# Reading an antibody interface on a DEP domain

The target is the DEP domain of Rho-GTPase-activating protein 8 from Schizosaccharomyces pombe: VLQEIPLQDYRVPILGTYPNTCSGNIIVSWLQENLPVPTLVAAEAFGQDLIAQGFLRHMGVGGSFVNSTNFHYQWKDKAFQFAG

The starting binder is an antibody Fv: VH: EVQLVESGGGLVQPGGSLRLSCAASGFTLSYPWMNWVRQAPGKGLEWVGEIRRGTNRPTTHYAESVKGRFTISRDDSKNSLYLQMNSLKTEDTAVYYCARLSLTYTGGLGFRYEMDPWGQGTTVTVSS VL: DIVMTQTPLSLSVTPGQPASISCKSSQSVLLFLFLTGLNWVLQKPGQSPQRLIYEVSNRFSGVPDRFSGSGSGTDFTLKISRVEAEDVGVYYCMQGAKLPTFGQGTKLEIK

Computed backbone of the complex, before any changes:
Amino acid sequence: VLQEIPLQDYRVPILGTYPNTCSGNIIVSWLQENLPVPTLVAAEAFGQDLIAQGFLRHMGVGGSFVNSTNFHYQWKDKAFQFAG
Amino acid sequence: EVQLVESGGGLVQPGGSLRLSCAASGFTLSYPWMNWVRQAPGKGLEWVGEIRRGTNRPTTHYAESVKGRFTISRDDSKNSLYLQMNSLKTEDTAVYYCARLSLTYTGGLGFRYEMDPWGQGTTVTVSS
Amino acid sequence: DIVMTQTPLSLSVTPGQPASISCKSSQSVLLFLFLTGLNWVLQKPGQSPQRLIYEVSNRFSGVPDRFSGSGSGTDFTLKISRVEAEDVGVYYCMQGAKLPTFGQGTKLEIK
Repeated sequence: VLQEIPLQDYRVPILGTYPNTCSGNIIVSWLQENLPVPTLVAAEAFGQDLIAQGFLRHMGVGGSFVNSTNFHYQWKDKAFQFAG
Repeated sequence: EVQLVESGGGLVQPGGSLRLSCAASGFTLSYPWMNWVRQAPGKGLEWVGEIRRGTNRPTTHYAESVKGRFTISRDDSKNSLYLQMNSLKTEDTAVYYCARLSLTYTGGLGFRYEMDPWGQGTTVTVSS
Repeated sequence: DIVMTQTPLSLSVTPGQPASISCKSSQSVLLFLFLTGLNWVLQKPGQSPQRLIYEVSNRFSGVPDRFSGSGSGTDFTLKISRVEAEDVGVYYCMQGAKLPTFGQGTKLEIK
């Protein structure tokens, strides 16, 4: 399931390129397609839980999970341990 | 209050058609995955099919036993789910339930994966 | 499809005694990361199905603590520590990791 999420490199000017990233809106769309989340609020809460539990990292300065094209998140190695 | 109510069941001859309805209240049914589940007399629960939100349009999936004969749809303006059943067979005789499948936020970084609510069911009898 | 196999299919229990129901899946029922899509559902006589246990071991609100779920991988168990008359009905395990499927059901009766 995780292997189907769209992943790309995220370029941070000055700091470089980071792999396995995705914007918040794409993660929310993927969650709504692949999990039965009943609201956008629930999808954002699930994304926030992914950060809190160490599956995702916000690619900016100390941020929450937001359904937006402007915020990017990196999938951490912990998330790939469950890929079968 | 979250509720599902099925209607449209009845007696139909083999080869006939029937359209079941499921009215939702207390939630918007287009976001969770909505399901039809049936139970033949004296038998267990059998999943029939589902409808999901989808990326651009709704996505549907069906049990092999009904694929090609049954179609699930929804009407967002009426907050209702439908099951169009064609080419009915005696094996399709059952009580048909609609049910919501959702991942519910429970607070404190917790989630509950559940099939709830279930409707009361509507009976379809396919008999000569 | 993921096949869910329950044993026993019928269980007759003296009131106050324990009951145990096994559910085995043909493959992993891991839904996503930390979520296991294994639920237990109860259908009491003459009623529609109702929720009992979510994510292997968690009781829904209003479910007595004599009900407990356990298991991992492909092997799961529902236990009732002291069966009461109100517990009669058919118990189903259900997976939602892929297209939903149910076990055959275990009919619990009081003898």

The site combines a loop, Leu35 to Pro38, with a helical surface bearing Phe46, Asp49, Leu50 and Gln53, and nearby Phe55. Target residues carry no prefix, while H: and L: mark the binder's heavy and light chains, each numbered sequentially.

All structures and binding effects here are computed, not measured. Each candidate is compared with the parent sequence, the best design so far.

## 1. What does L:p.Phe32Thr do?

In CDR-L1, L:Phe32 rests against Val1, Trp30, Leu35 and Phe46. With threonine there, the candidate is predicted to bind worse and is dropped. No reliable pose emerges, but a small polar side chain probably cannot cover this hydrophobic patch.

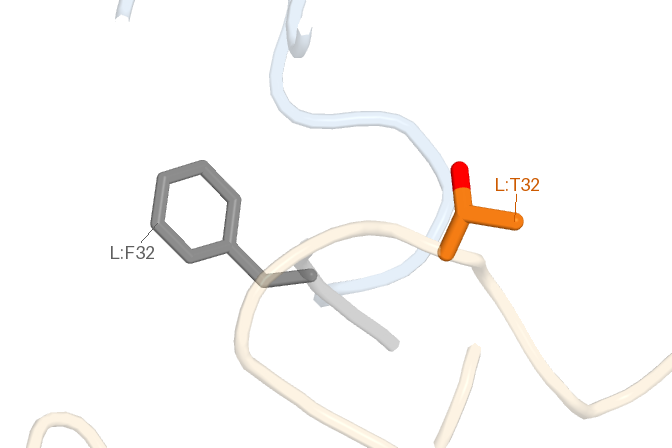
L:p.Phe32Thr, with the old binder overlaid on the new pose, the old side chain gray and the new one orange; target residues, otherwise blue, are too distant to draw. In every panel, a dashed line is a polar contact in that particular model; the text follows the consensus of the predictions, so the two can differ.

## 2. How do H:p.Leu103Gly and L:p.Leu31Met fare together?

H:Leu103 in CDR-H3 contacts Leu35, Pro36, Val37 and Phe46 and shares a backbone hydrogen bond with Pro36. L:Leu31 in CDR-L1 touches Leu35. This candidate is expected to be a stronger binder and becomes the parent sequence.

L:Met31 still meets Leu35, while H:Gly103 only grazes Pro36 and Pro38. The pose shifts, bringing H:Tyr105 and H:Leu109 onto Phe46 and giving the H:Gly108 backbone a hydrogen bond to Asp49, at the cost of some packing on Pro38. Glycine may let CDR-H3 settle against the helix, though neither substitution is tested alone.

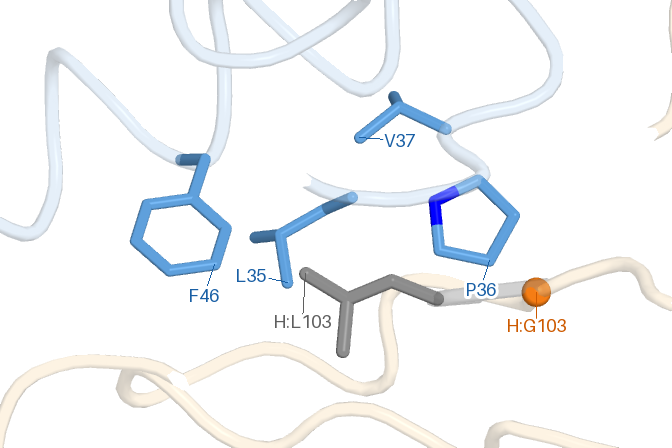
H:p.Leu103Gly beside target Leu35, Pro36, Val37 and Phe46.

## 3. What follows from H:p.Trp33Ala?

H:Trp33 in CDR-H1 lies across Asn34, Leu35 and Pro36. The predicted effect of alanine is negative, so tryptophan stays. H:Ala33 makes no lasting contact, and new hydrogen bonds from H:Tyr31 to Gln32 and Val37 apparently cannot make up for a broad ring covering the target loop.

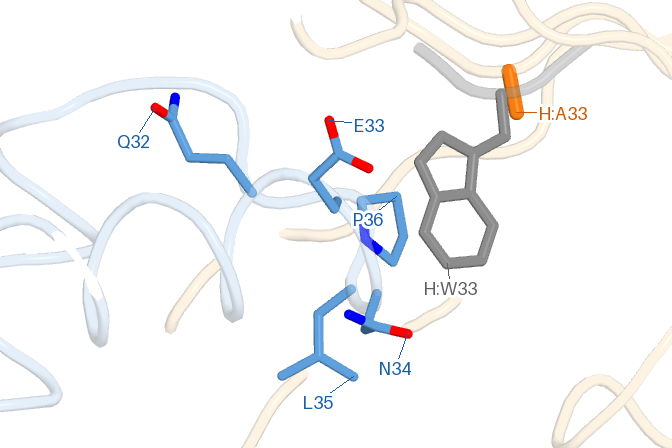
H:p.Trp33Ala with target residues Gln32 to Pro36.

## 4. What happens with H:p.Leu109Val and L:p.Leu33Ser?

H:Leu109 in CDR-H3 nestles among Phe46, Asp49, Leu50, Gln53 and Phe55, while L:Leu33 in CDR-L1 meets Phe55, Ala79 and Phe82. The result is a far poorer predicted binder, and neither substitution is kept.

The pose is too uncertain to interpret. Valine has less reach and serine is polar, so lost hydrophobic packing at either position could be responsible.

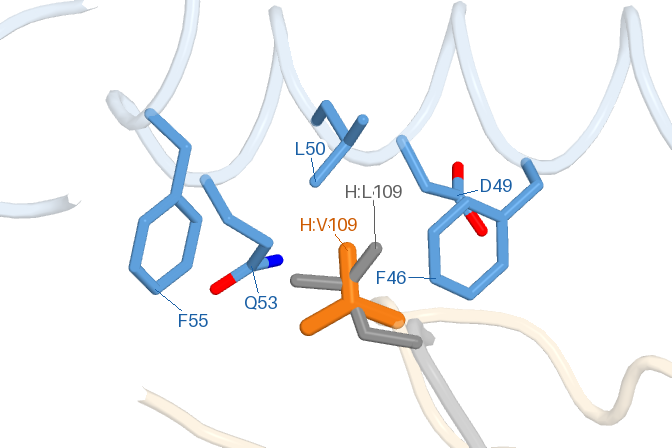
H:p.Leu109Val among target Phe46, Asp49, Leu50, Gln53 and Phe55.

## 5. What about H:p.Thr55Ala with H:p.Gly103Glu?

H:Thr55 in CDR-H2 hydrogen-bonds to Glu33, and H:Gly103 brushes Pro36 and Pro38. The pair is computed to be unfavorable, leaving the parent sequence in place.

No dependable pose is available. Alanine removes a hydrogen-bonding hydroxyl, and glutamate may force bulk and charge against a nonpolar loop, but their effects cannot be separated.

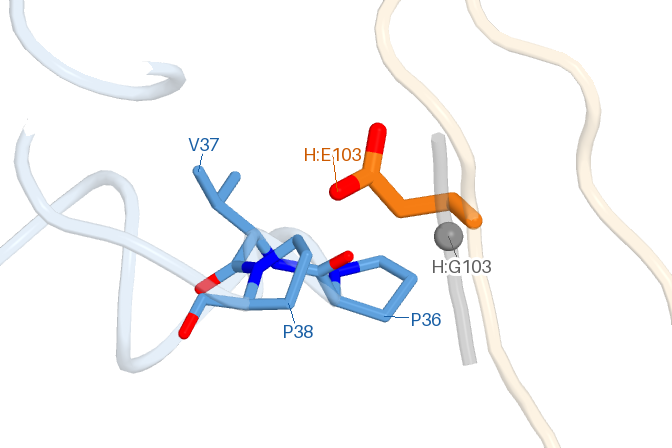
H:p.Gly103Glu near target Pro36, Val37 and Pro38.

## 6. Does H:p.Gly108Asn make a difference?

H:Gly108 in CDR-H3 bonds to Asp49 through its backbone. The asparagine candidate is predicted to bind better and is carried forward.

That hydrogen bond persists, and L:Phe32 gains contact with the target's Leu31. Asparagine might steady the loop by restricting its backbone, but the local contacts do not explain the gain.

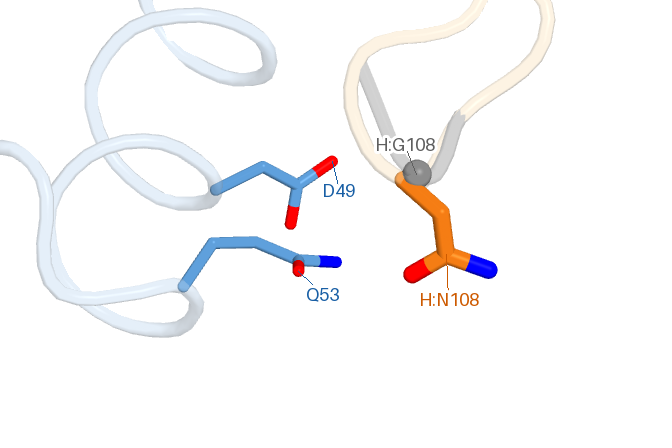
H:p.Gly108Asn with target Asp49 and Gln53.

## 7. What is the effect of L:p.Lys98Arg?

L:Lys98 in CDR-L3 has no consistent contact with the target. The predicted effect of arginine is neutral, and the parent sequence stands.

In a shifted pose, L:Arg98 hydrogen-bonds to the Gly84 backbone. Other bonds form to Glu33 and Gln53, but some packing on Asp49, Leu35 and Trp30 disappears, so gains and losses may cancel.

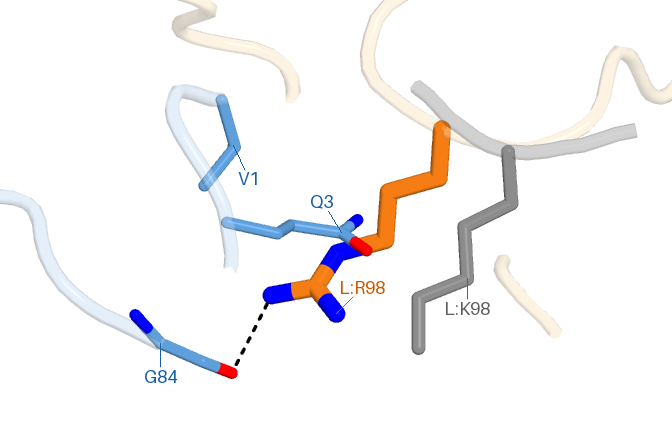
L:p.Lys98Arg with target Val1, Gln3 and Gly84.

## 8. What if L:p.Ala97Leu accompanies L:p.Lys98Arg?

Neither original CDR-L3 residue steadily engages the target. Together, the substitutions are computed to be slightly favorable, and both enter the parent sequence.

L:Leu97 reaches Pro36, while L:Arg98 only skims Asn34. H:Tyr113 loses Pro36 and L:Met31 loses Leu35. Since arginine alone is neutral, leucine's nonpolar contact with the proline ring is the likelier source of the small gain.

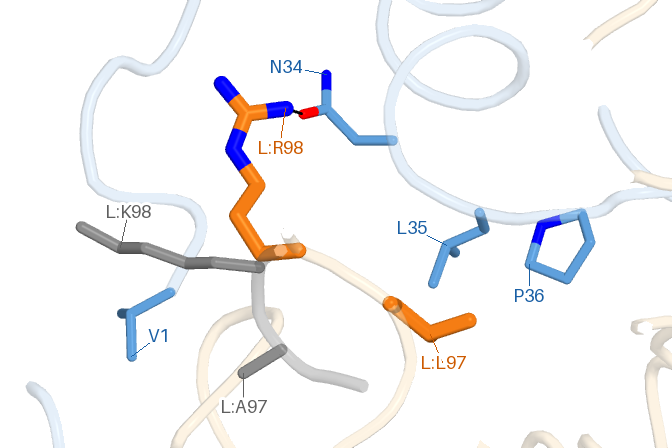
L:p.Ala97Leu and L:p.Lys98Arg near target Val1, Asn34, Leu35 and Pro36, with the old binder overlaid on the new pose.

## 9. How do H:p.Trp33Tyr and H:p.Leu109Gly play out?

H:Trp33 covers Asn34 to Pro36, and H:Leu109 occupies the patch around Phe46, Leu50 and Phe55. This candidate is expected to be a much weaker binder and is set aside.

Its placement on the target is unresolved. Tyrosine retains an aromatic ring whereas glycine removes a whole side chain, which casts more suspicion on H:Gly109, although both may contribute.

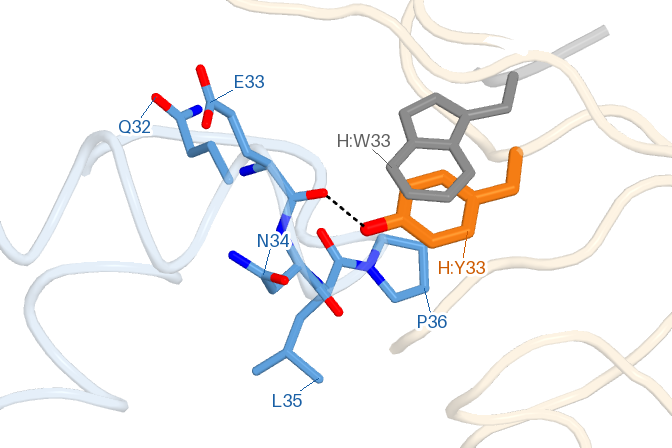
H:p.Trp33Tyr alongside target residues Gln32 to Pro36.

## 10. What comes of H:p.Asn108Gly with H:p.Leu109Gly?

The H:Asn108 backbone bonds to Asp49, beside the hydrophobic patch that holds H:Leu109. With glycine at both positions, the candidate is predicted to bind far worse and is discarded.

The pose moves, the glycines make only glancing contact, and H:Tyr105 loses its hydrogen bond to Asp49. H:Phe111 also leaves Leu35 and Pro36. Undoing the earlier asparagine gain probably costs something, but losing leucine is the feature shared with candidates 4 and 9.

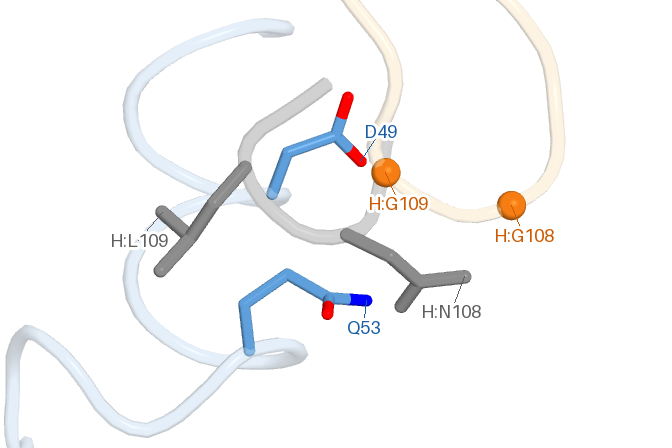
H:p.Asn108Gly and H:p.Leu109Gly near target Asp49 and Gln53, with the old binder overlaid on the new pose.

## 11. Does L:p.Pro100Ser matter?

L:Pro100 in CDR-L3 makes no sustained target contact. The predicted effect is slightly positive, so serine joins the parent sequence. It makes no steady contact either, leaving the gain unexplained, though a change in loop flexibility is possible.

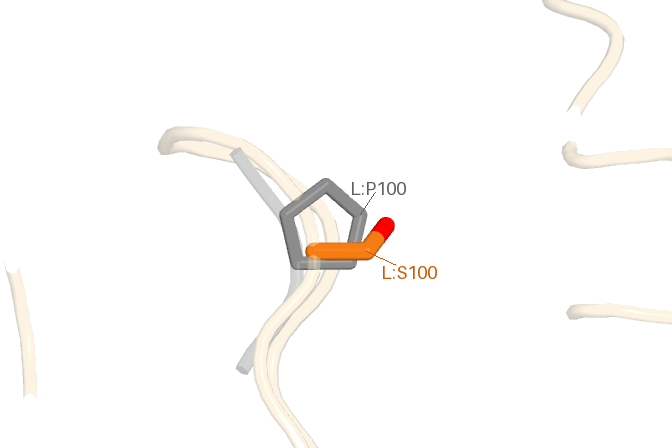
L:p.Pro100Ser, with no target residue near enough to draw.

## 12. What do L:p.Phe34Val and L:p.Leu97Tyr change?

L:Phe34 in CDR-L1 now only grazes Phe55, while L:Leu97 sits against Leu35 and Pro36. The candidate is predicted to bind about as well as the parent sequence, which is retained.

L:Val34 lightly touches Gln53, and L:Tyr97 brushes Val1. New hydrogen bonds from H:Thr55 and H:Thr59 to Glu33 may offset the reduced packing on Pro36.

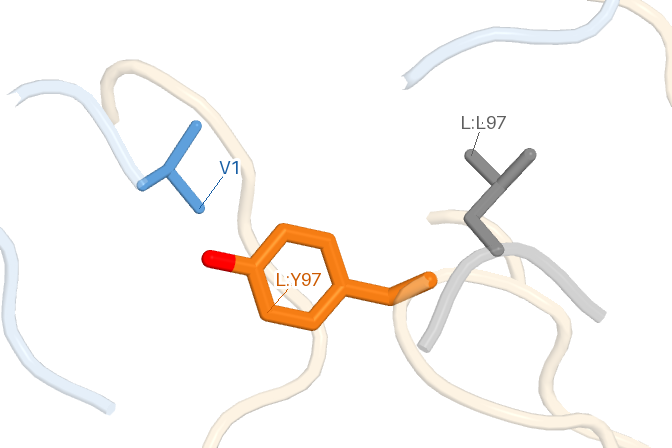
L:p.Leu97Tyr near target Val1, with the old binder overlaid on the new pose.

## 13. How does H:p.Arg53Lys compare?

H:Arg53 in CDR-H2 makes marginal contact with Gln32. Lysine is computed to be neutral and is not adopted. It has no stable target partner, while contacts appear elsewhere with Glu33 and Val1. A peripheral swap that preserves charge probably has little to disturb.

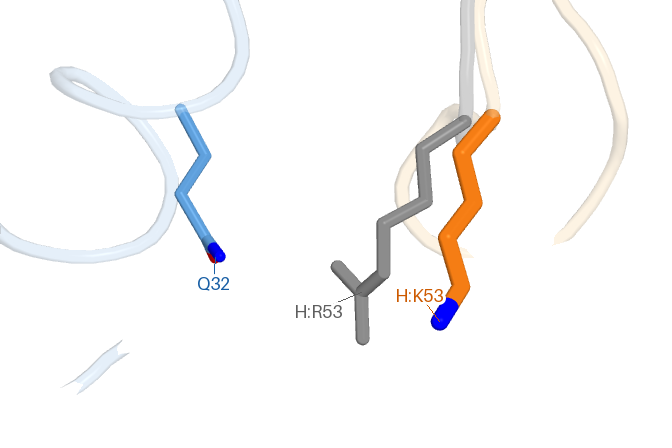
H:p.Arg53Lys beside target Gln32.

## 14. Where do H:p.Tyr31Leu and L:p.Phe32Met lead?

H:Tyr31 in CDR-H1 lacks a steady contact, while L:Phe32 now lies against Leu2, Phe46, Leu50 and Phe55. The candidate is a comparable predicted binder, so the parent sequence is unchanged.

H:Leu31 is likewise unengaged, while L:Met32 meets Trp30, Leu35 and Phe46, and its neighbors gain contacts. Methionine seems to supply the hydrophobic bulk that threonine lacks, though it is not tested alone.

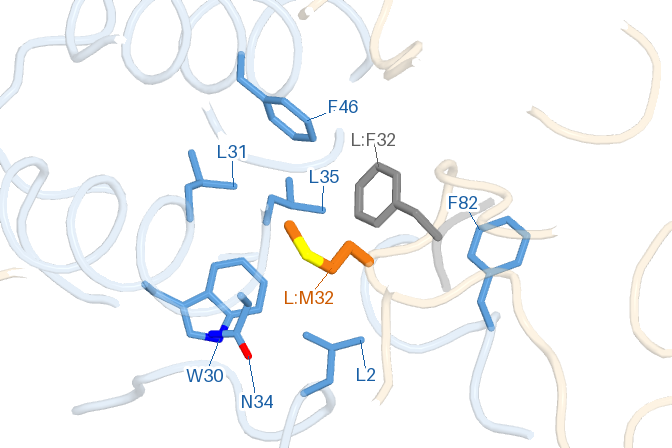
L:p.Phe32Met among target residues including Leu2, Trp30, Leu35 and Phe46.

## The resulting design

Candidate 11 is the overall best: VH: EVQLVESGGGLVQPGGSLRLSCAASGFTLSYPWMNWVRQAPGKGLEWVGEIRRGTNRPTTHYAESVKGRFTISRDDSKNSLYLQMNSLKTEDTAVYYCARLSGTYTGNLGFRYEMDPWGQGTTVTVSS VL: DIVMTQTPLSLSVTPGQPASISCKSSQSVLMFLFLTGLNWVLQKPGQSPQRLIYEVSNRFSGVPDRFSGSGSGTDFTLKISRVEAEDVGVYYCMQGLRLSTFGQGTKLEIK

It carries H:p.Leu103Gly, H:p.Gly108Asn, L:p.Leu31Met, L:p.Ala97Leu, L:p.Lys98Arg and L:p.Pro100Ser. It is predicted to bind far better than the starting Fv, with moderate confidence in the modelled interface.

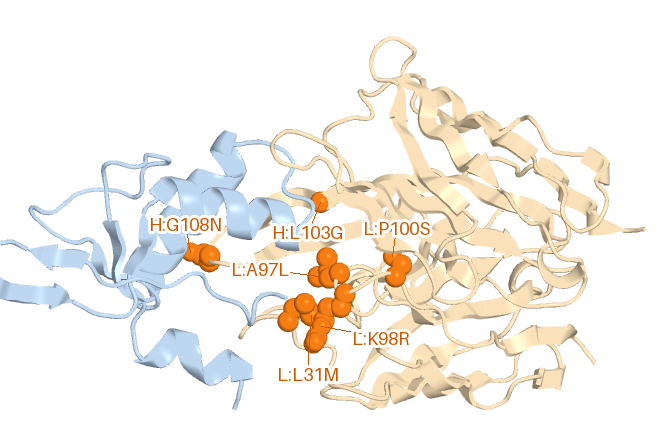
The final complex, with the target pale blue, the binder pale orange and side chains that differ from the start as orange spheres.

## What this target wants

The predictions favor hydrophobic coverage of Phe46, Leu50 and Phe55, supplied by H:Leu109 and a large nonpolar residue such as L:Phe32. On the loop around Pro36, they favor the broad ring of H:Trp33, joined by H:Phe111 and the more replaceable L:Leu97.

Within CDR-H3, the preferred design pairs tiny H:Gly103, whose backbone bonds to Pro36, with hydrogen bonds to Asp49 from H:Tyr105 and the H:Asn108 backbone. From CDR-H2, H:Arg52 bonds to the Glu33 backbone.

The predictions argue against small replacements for H:Trp33 or L:Phe32. From paired substitutions only, they also discourage shortening H:Leu109, making L:Leu33 polar, or combining glutamate in place of H:Gly103 with the loss of H:Thr55.